Side-chain replacements in a minibinder against a Paenibacillus YD repeat-containing protein

The target was a YD repeat-containing protein from Paenibacillus, or possibly one domain of it: MASGVVDIQVSKELAENTMVIIYNCEGGLANDLHLIRDGHEVTLQRADLEGRVRIVHEQGSDCSFNYIEVDPLTARKFRMRNGSRFTLNYDPDVNRLRLRRITTSQAYGLLKTEPRKHRDGSIIIGYTLLSWLGIPSLPNQIITLANGSISKKLKVIIPDNELETDFHLTAVNLRRFGLAPGKKWALSYNQLTQTMKVLPAAATASRRAKPKTAKSVRRR

The starting design was a minibinder of 88 residues: GPKPEYRIDAFREGETVRFVIYEVRDDIMREILVIEINDDELLSMSRSELRELLREHFRENGIDDEDLFDRAFDRLYNFVQNRREARQ

Predicted structure:
């Protein structure tokens, strides 16, 4: 069974009823969707919506993210918008590829200070964190950042080094939101409301661990 | 049933490999485990060292699901083997 989490990219150049799976991105897709054969026609299903699509494999460059391309007709049929996030599950017994909407994604990001004061209207988000949170990489993207009752609309800037898991705020915004830089913060992004929230610290289990000194032992 | 779905991503960019496990409940995806490790370091590990690396991260994150562990290890090992072949 092949499955994955993907972001939709609507491509106007695709033939009708076409779904492109990017093959060979960093050891293939981060999921097993490449196990659906090139040229194979499947039944695409989202809730009560069904239709046939032809799977096409394309050779990708090094990509850090899972996305699929669909033609505009398929996107309209299944009510998919550019940048929207879904789970996919392929059931080979009935030849069905099932979509389920993901509206909210949660991840940790390292907060840093943005020294440039003219960026008070912006939030700088590394491309990997952007992808983890499901924030579409669109021109002039504006999101709402919220921490409790404090919120502000900010323009997303993606830094040139693209692959960071950091986000940056100016000193003014750090004070406004009451956020300490130099720490990892639990974050969520809701695609329906375009809102990035800072989550309470007590919400979940510990996050990514660095290798630690193996000889450190504490008792009682 | 009420058991969550899991998704496993493995990818490299630059010299860093990221291996991520997500928990999906209803319409919410949540990151529950992340391994960030140097590509050369990862590729130098034996199968047993890779298994121990993953075991340590499962323990540190309180994940006690053996079926998930086996699936995650297969993905990690396959990723490493594919990377080794690409670098030959």
């Amino acid at each position: 069974m092949a499955s994955g989490v993907v972001d939709i990219q609507v491509s106007k150049e695709l033939a009708e009823n076409t779904m492109v799976i990017i093959y060979n991105c960093e050891g293939g897709l981060a999921n097993d969707l490449h196990l659906i054969r090139d040229g194979h026609e499947v039944t695409l299903q989202r809730a009560d919506l069904e239709g046939r699509v032809r799977i096409v494999h394309e050779q990708g460059s090094d990509c850090s993210f899972n996305y699929i391309e669909v033609d505009p007709l398929t996107a309209r049929k299944f009510r998919m918008r550019n940048g929207s996030r879904f789970t996919l599950n392929y059931d080979p017994d009935v030849n069905r590829l099932r979509l389920r909407r993901i509206t909210t994604s949660q991840a940790y990001g390292l907060l840093k200070t943005e020294p440039r004061k003219h960026r008070d209207g912006s939030i700088i988000i590394g491309y990997t964190l952007l992808s983890w949170l499901g924030i579409p990489s669109l021109p002039n993207q504006i999101i709402t950042l919220a921490n409790g009752s404090i919120s502000k609309k900010l323009k997303v800037i993606i830094p040139d080094n693209e692959l960071e898991t950091d986000f940056h705020l100016t000193a003014v915004n750090l004070r406004r939101f009451g956020l300490a830089p130099g720490k990892k913060w639990a974050l969520s992004y809701n695609q329906l409301t375009q809102t990035m929230k800072v989550l309470p610290a007590a919400a979940t289990a510990s996050r990514r661990a660095k290798p630690k000194t193996a000889k450190s032992v504490r008792r009682r | 049933g009420p058991k969550p779905e899991y998704r496993i991503d493995a990818f490299r960019e630059g010299e860093t490999v990221r291996f991520v496990i997500y928990e999906v409940r209803d319409d919410i995806m949540r990151e529950i485990l992340v391994i960030e490790i140097n590509d050369d370091e990862l590729l130098s590990m034996s199968r047993s060292e890779l298994r121990e690396l993953l075991r340590e991260h499962f323990r540190e994150n309180g994940i006690d699901d053996e079926d998930l562990f086996d699936r995650a290890f297969d993905r990690l090992y396959n990723f490493v083997q594919n990377r080794r072949e690409a670098r030959q």

The site combined a target strand running from Thr104 to Tyr108, neighbouring strand residues such as Val5, Arg85 and Arg100, and a helix bearing Thr128 and Trp132. In the starting design, binder residues 27 to 31, in a loop and the third strand, paired through backbone hydrogen bonds with target Thr103, Thr104 and Gln106. All structures were computer models, and all effects on binding were predicted from them rather than measured.

Each design made one replacement in the parent sequence, meaning the best design up to that point.

Predicted binding after R18T was on par with that of the parent sequence. Arg18, on the binder's second strand, had only grazed target Thr128, Trp132, Leu163 and Thr165. The shorter threonine rested against Trp132 as the binder shifted, an apparently even trade, and the replacement was not kept.

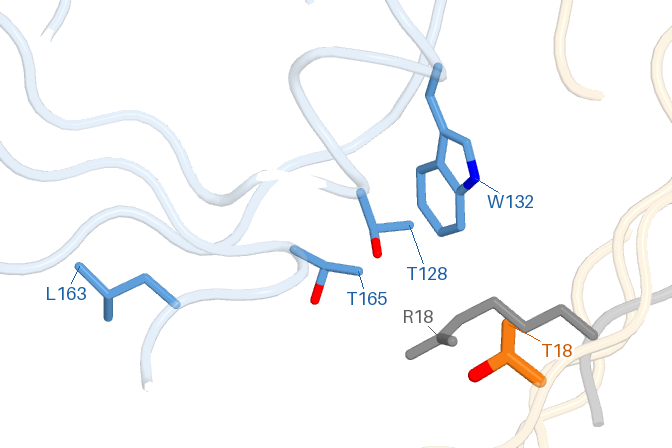
R18T near target Thr128, Trp132, Leu163 and Thr165, with the old side chain gray, the new one orange and target residues blue. These views use one predicted model apiece and draw its polar contacts as dashes; the discussion ignores those that don't recur across predictions.

With E13W applied to the binder, binding was expected to stay flat. On the first strand, glutamate and tryptophan both lay against target Leu163. The binder moved and its Phe11 reached target Phe65, but the large indole found no additional partner of its own. Glu13 stayed.

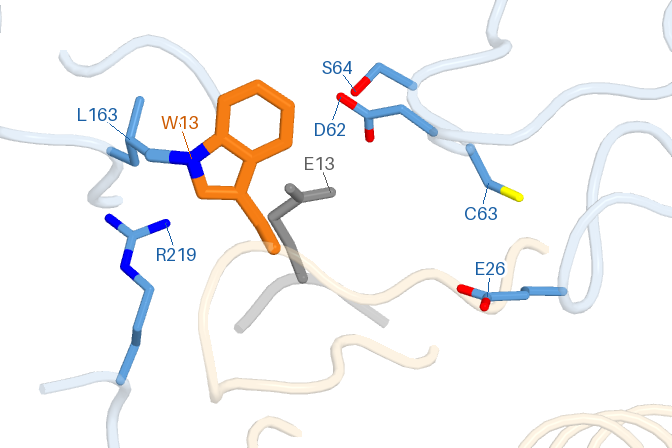
E13W with nearby target residues, including Glu26, Ser64 and Leu163.

Modelled binding by the N61E variant resembled that of the parent sequence. Asn61, on the binder's second helix, had skimmed target Ser206 and Arg207, and in a shifted pose the glutamate merely brushed Lys210. Opposite charges that meet so loosely in water usually contribute little, and the parent was retained.

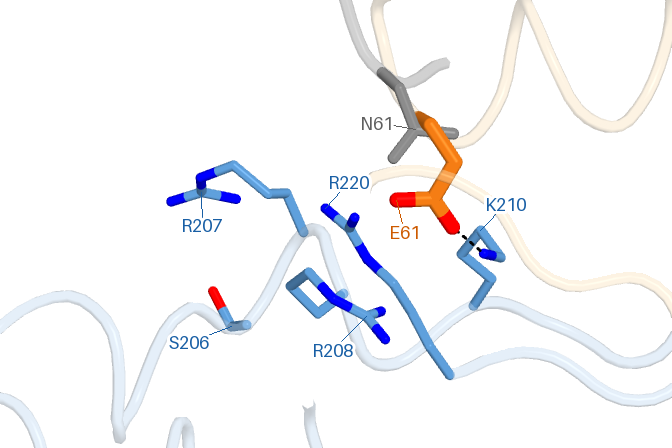
N61E beside target Ser206, Arg207, Arg208 and Lys210.

V34L on the binder raised predicted binding above that of the parent sequence. Val34, on the third strand, had leaned on target Arg208, whereas leucine lay against Trp132. Its extra carbon plausibly helped it reach the indole, a good partner for a nonpolar side chain. The binder also repositioned, and its Glu13 gained a hydrogen bond to target Thr128. This design became the parent sequence.

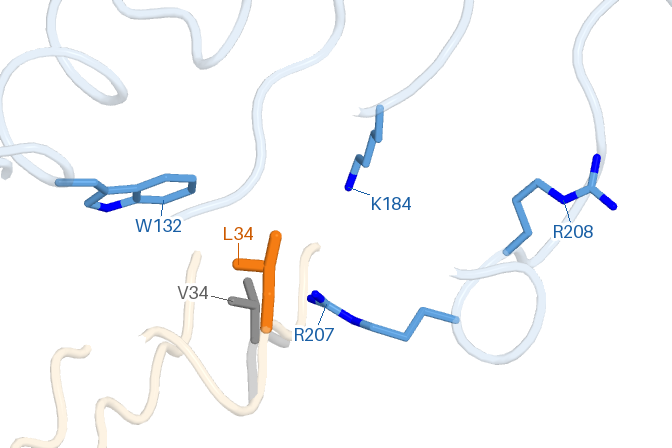
V34L among target Trp132, Lys184, Arg207 and Arg208.

After R18D, computed binding was far worse than that of the parent sequence. In this parent, binder Arg18 lay against target Trp132 and Thr165. The variant could not be placed reliably, so its contacts were unknown. Since threonine had been tolerated in the earlier parent, a short, negatively charged group beside the indole seemed a likelier cause than the loss of arginine alone.

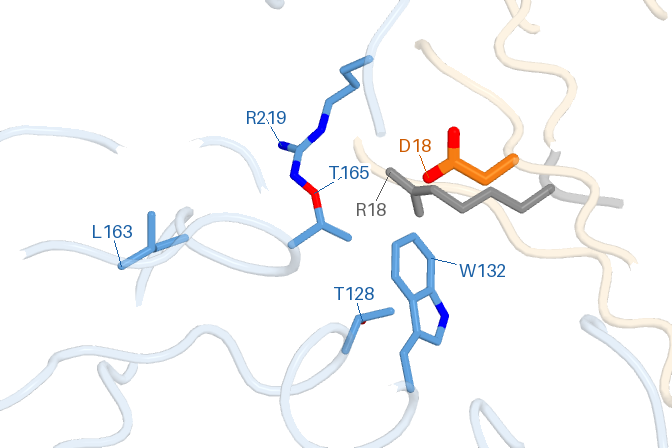
R18D with target Thr128, Trp132, Leu163 and Thr165.

Applying V24Y was predicted to send binding sharply down. Val24, on the binder's second strand, had nestled against target Ile102, just ahead of the paired segment. With tyrosine, no dependable arrangement of the complex emerged. The phenol ring was probably too bulky for a spot that suited a small aliphatic group, and valine remained.

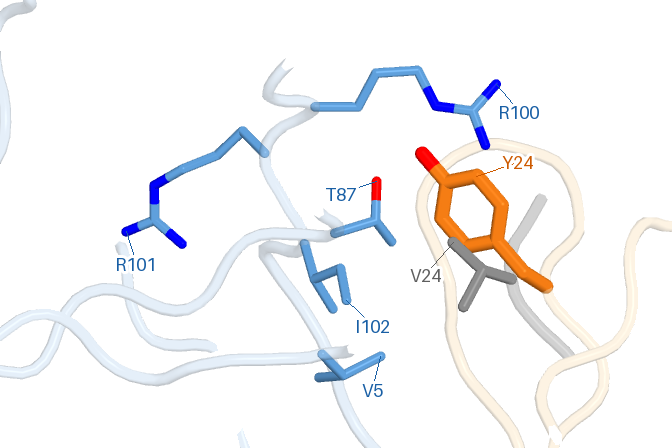
V24Y near target Val5, Thr87, Arg100 and Ile102.

Predicted binding by the Y22F variant far surpassed that of the parent sequence. Tyr22, on the binder's second strand, had formed a hydrogen bond with target Trp132. Phenylalanine packed against that residue instead, and binder Glu31 gained packing with target Tyr108. A hydroxyl must shed water to enter an interface, and a hydrogen bond does not always repay that cost; here a plain aromatic ring seemed the better match. Y22F joined V34L in the parent sequence.

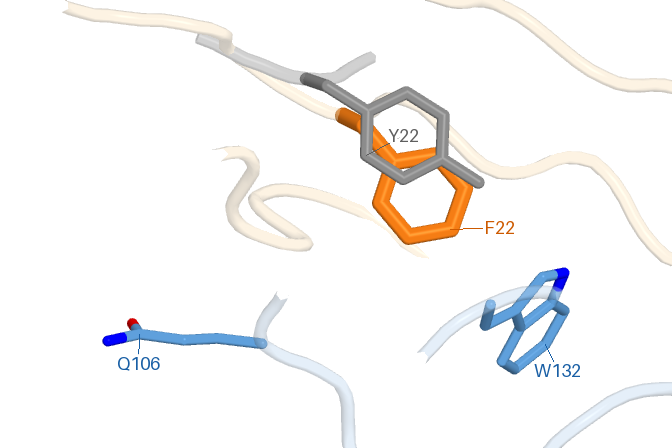
Y22F beside target Gln106 and Trp132.

E31R on the binder lowered computed binding relative to the parent sequence. At this third-strand position, arginine preserved the hydrogen bonds to the backbone of target Gln106 and Tyr108, kept the packing with Ala107 and Tyr108, and also reached Trp132. However, the pose changed, binder Phe11 left Trp132, and binder Glu36 lost its salt bridge to target Lys184. Those losses may have outweighed the added contact, and the replacement was dropped.

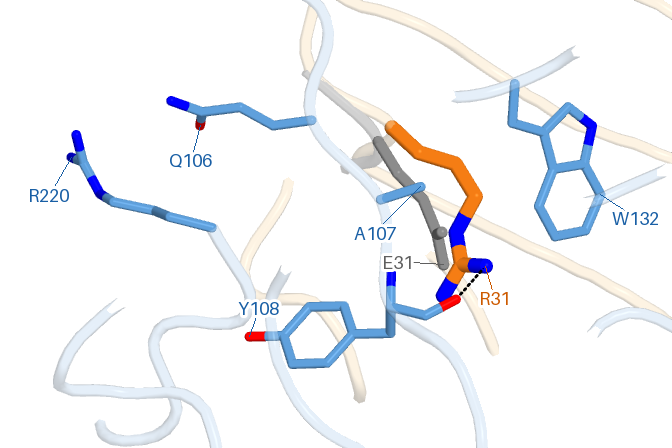
E31R with target Gln106, Ala107, Tyr108 and Trp132.

Binding after R7D was predicted to match that of the parent sequence. Arg7, on the binder's first strand, had touched target Val5 while sitting near the like charge of target Arg85. Aspartate removed that repulsion, still touched Val5 and hydrogen-bonded to its backbone. As the binder shifted, its Met29 gained contact with Val5 while its Glu5 lost contact with target Thr87. The changes apparently cancelled, so Arg7 stayed.

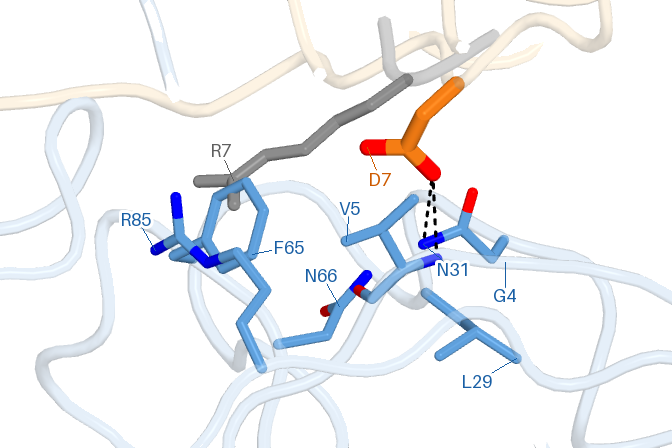
R7D among target residues including Gly4, Val5, Asn66 and Arg85.

With D39E, modelled binding stayed level. Neither acid at this position on the binder's first helix made lasting contact with the target, so lengthening the side chain at constant charge had little to act on. The parent was unchanged.

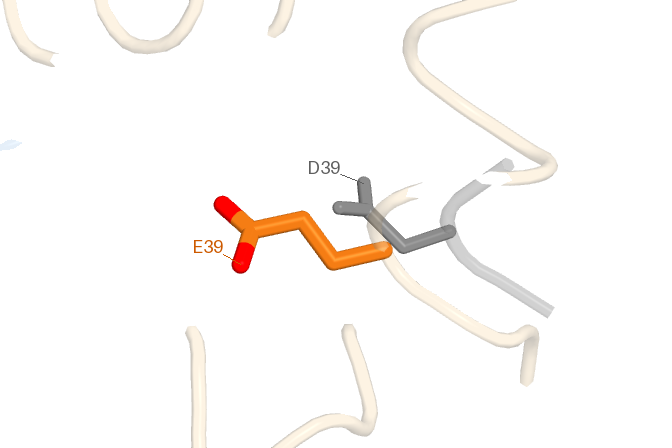
D39E, with no target residue close enough to be drawn.

The V20L variant trailed the parent sequence in predicted binding and was set aside. Both side chains, on the binder's second strand, lay against target Trp132, so the contacts did not explain the loss. Valine's branching close to the backbone favours strands, and leucine may also have fitted the space less well. The same substitution had helped at position 34, a reminder that its value depended on the surroundings.

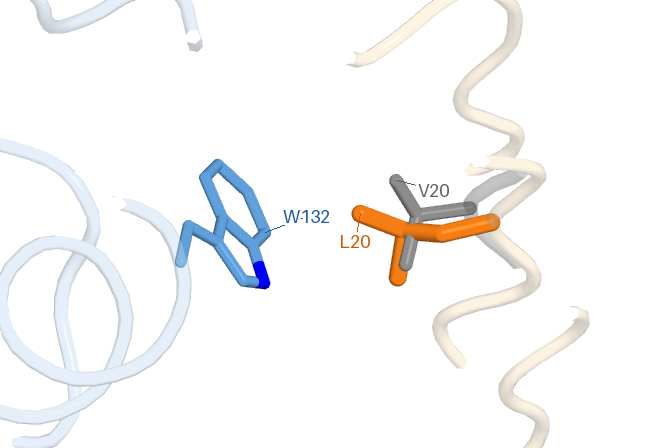
V20L next to target Trp132.

F11N on the binder left expected binding flat against the parent sequence. Phe11, on the first strand, had rested on target Thr128 and Trp132, while asparagine only brushed Ser64 and Thr128. Elsewhere, binder Arg7 and Arg12 gained salt bridges to target Asp7 and Glu26, respectively, and binder Val24 met target Val5, although binder Glu5 lost its hydrogen bond to target Asn89. The gains may have offset the missing ring, but the replacement was not carried forward.

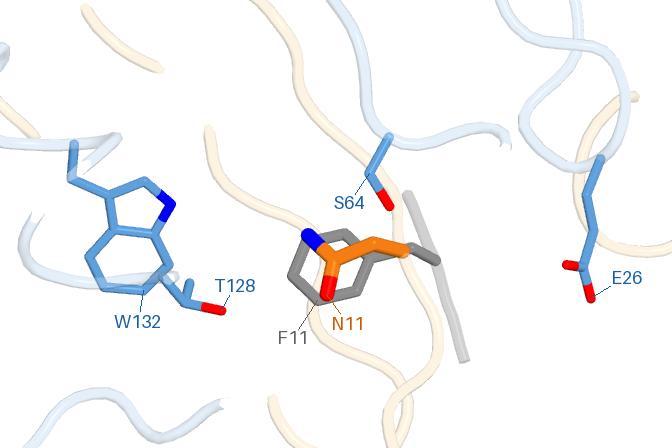
F11N near target Glu26, Ser64, Thr128 and Trp132.

Computed binding after F22V was much worse than that of the parent sequence. Phenylalanine had lain against target Trp132, but valine met target Leu29 in a shifted pose. Binder Asp9 gained contacts with target Gly28, while binder Glu5 parted from target Thr87 and Asn89, and binder Arg7 from target Val5. Valine is also nonpolar, so the result suggested that the size and shape of the ring mattered.

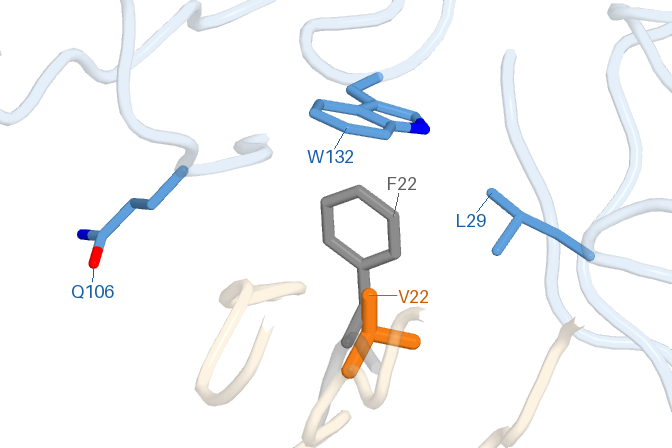
F22V with target Leu29, Gln106 and Trp132.

When Y6F was applied, predicted binding held steady, and Tyr6 was retained. The pose moved, but neither ring at this first-strand position engaged the target consistently. Removing a hydroxyl, so valuable at position 22, presumably did little where the ring had no partner across the interface.

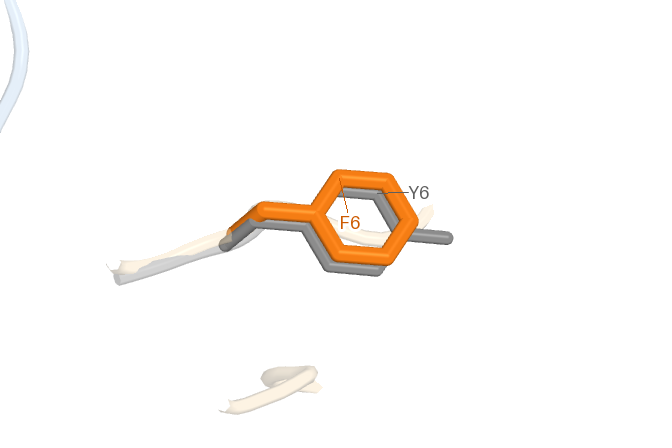
Y6F, with no target residue within drawing range.

Modelled binding by the R59M variant was similar to that of the parent sequence. On the binder's second helix, neither arginine nor methionine held a persistent contact with the target. Exchanging a charge for a flexible nonpolar chain brought no evident benefit, and the parent stood.

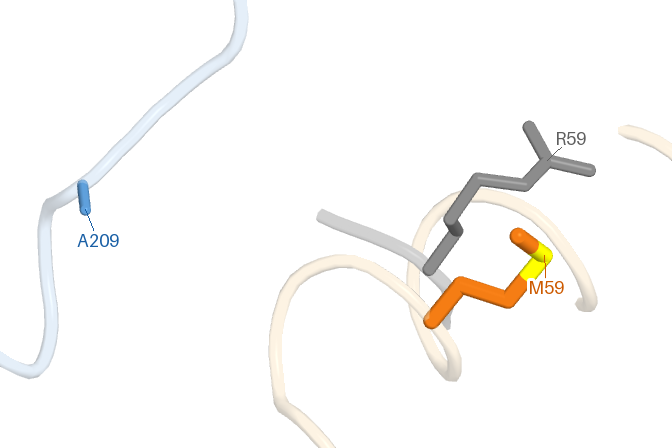
R59M with target Ala209.

I28G on the binder took predicted binding far below that of the parent sequence. Ile28, on the third strand, had lain across target Thr104 and Gln106, and the glycine variant had no trustworthy placement. Glycine removes the side chain and loosens the backbone, so it probably both erased that packing and unsettled the strand pairing on either side.

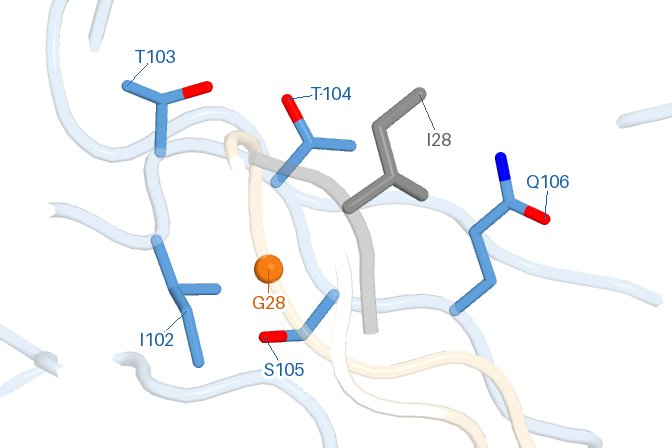
I28G laid onto the parent's pose, beside target Ile102 through Gln106.

After R59I, binding was computed to be about equal to that of the parent sequence. Branched isoleucine, like arginine and methionine at this helical position, formed no stable contact with the target. That lack of engagement plausibly explained the tolerance, and Arg59 was kept.

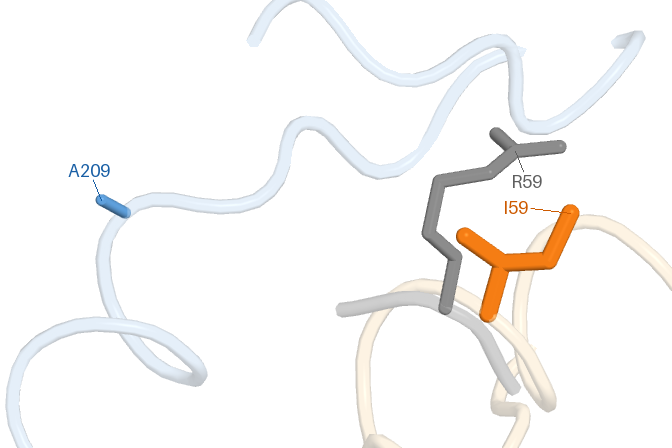
R59I with target Ala209.

With F22A applied, binding was expected to fall steeply. Alanine still touched target Trp132, but a methyl group covers much less surface than a phenyl ring. Binder Glu31 also lost its hydrogen bond to the backbone of target Tyr108, and binder Glu36 its salt bridge to target Lys184. Together with F22V, this suggested that the ring helped seat the wider interface.

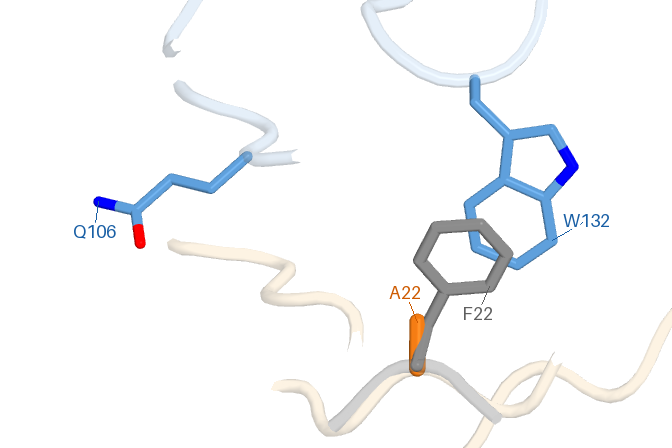
F22A beside target Gln106 and Trp132.

The best design overall carried V34L and Y22F. Its predicted binding was far better than that of the starting design, and its interface was modelled with confidence.

Its sequence was: GPKPEYRIDAFREGETVRFVIFEVRDDIMREILLIEINDDELLSMSRSELRELLREHFRENGIDDEDLFDRAFDRLYNFVQNRREARQ

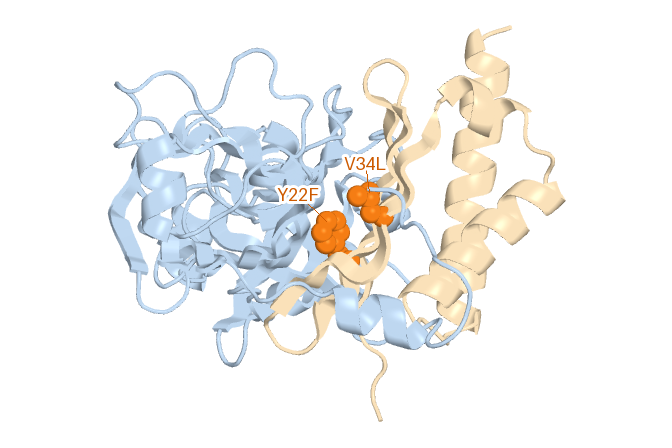
The whole final complex, with the target pale blue, the binder pale orange, and binder Phe22 and Leu34 as orange spheres.

For this target, the predictions favoured a fitted nonpolar surface around Trp132. On the binder, that meant phenylalanine at position 22 over tyrosine or a small aliphatic residue, and valine over leucine at 20. Leucine was preferred at 34, although its own contact with Trp132 was not evident in the final model. The other main element was backbone pairing of binder residues 27 to 31 with target Thr103, Thr104 and Gln106. There the predictions favoured a strand-forming isoleucine at 28, glutamate over arginine at 31, and a compact valine at 24 against target Ile102.

Around these, binder Glu5, Glu36 and Arg71 formed modelled salt bridges with target Arg100, Lys184 and Asp32, respectively, though none was tested directly. The replacements tried at binder positions 6, 7, 11, 13, 39, 59 and 61 made little predicted difference. The changes that the predictions most strongly disfavoured were aspartate at 18, a bulky ring at 24, glycine at 28 and loss of the aromatic ring at 22.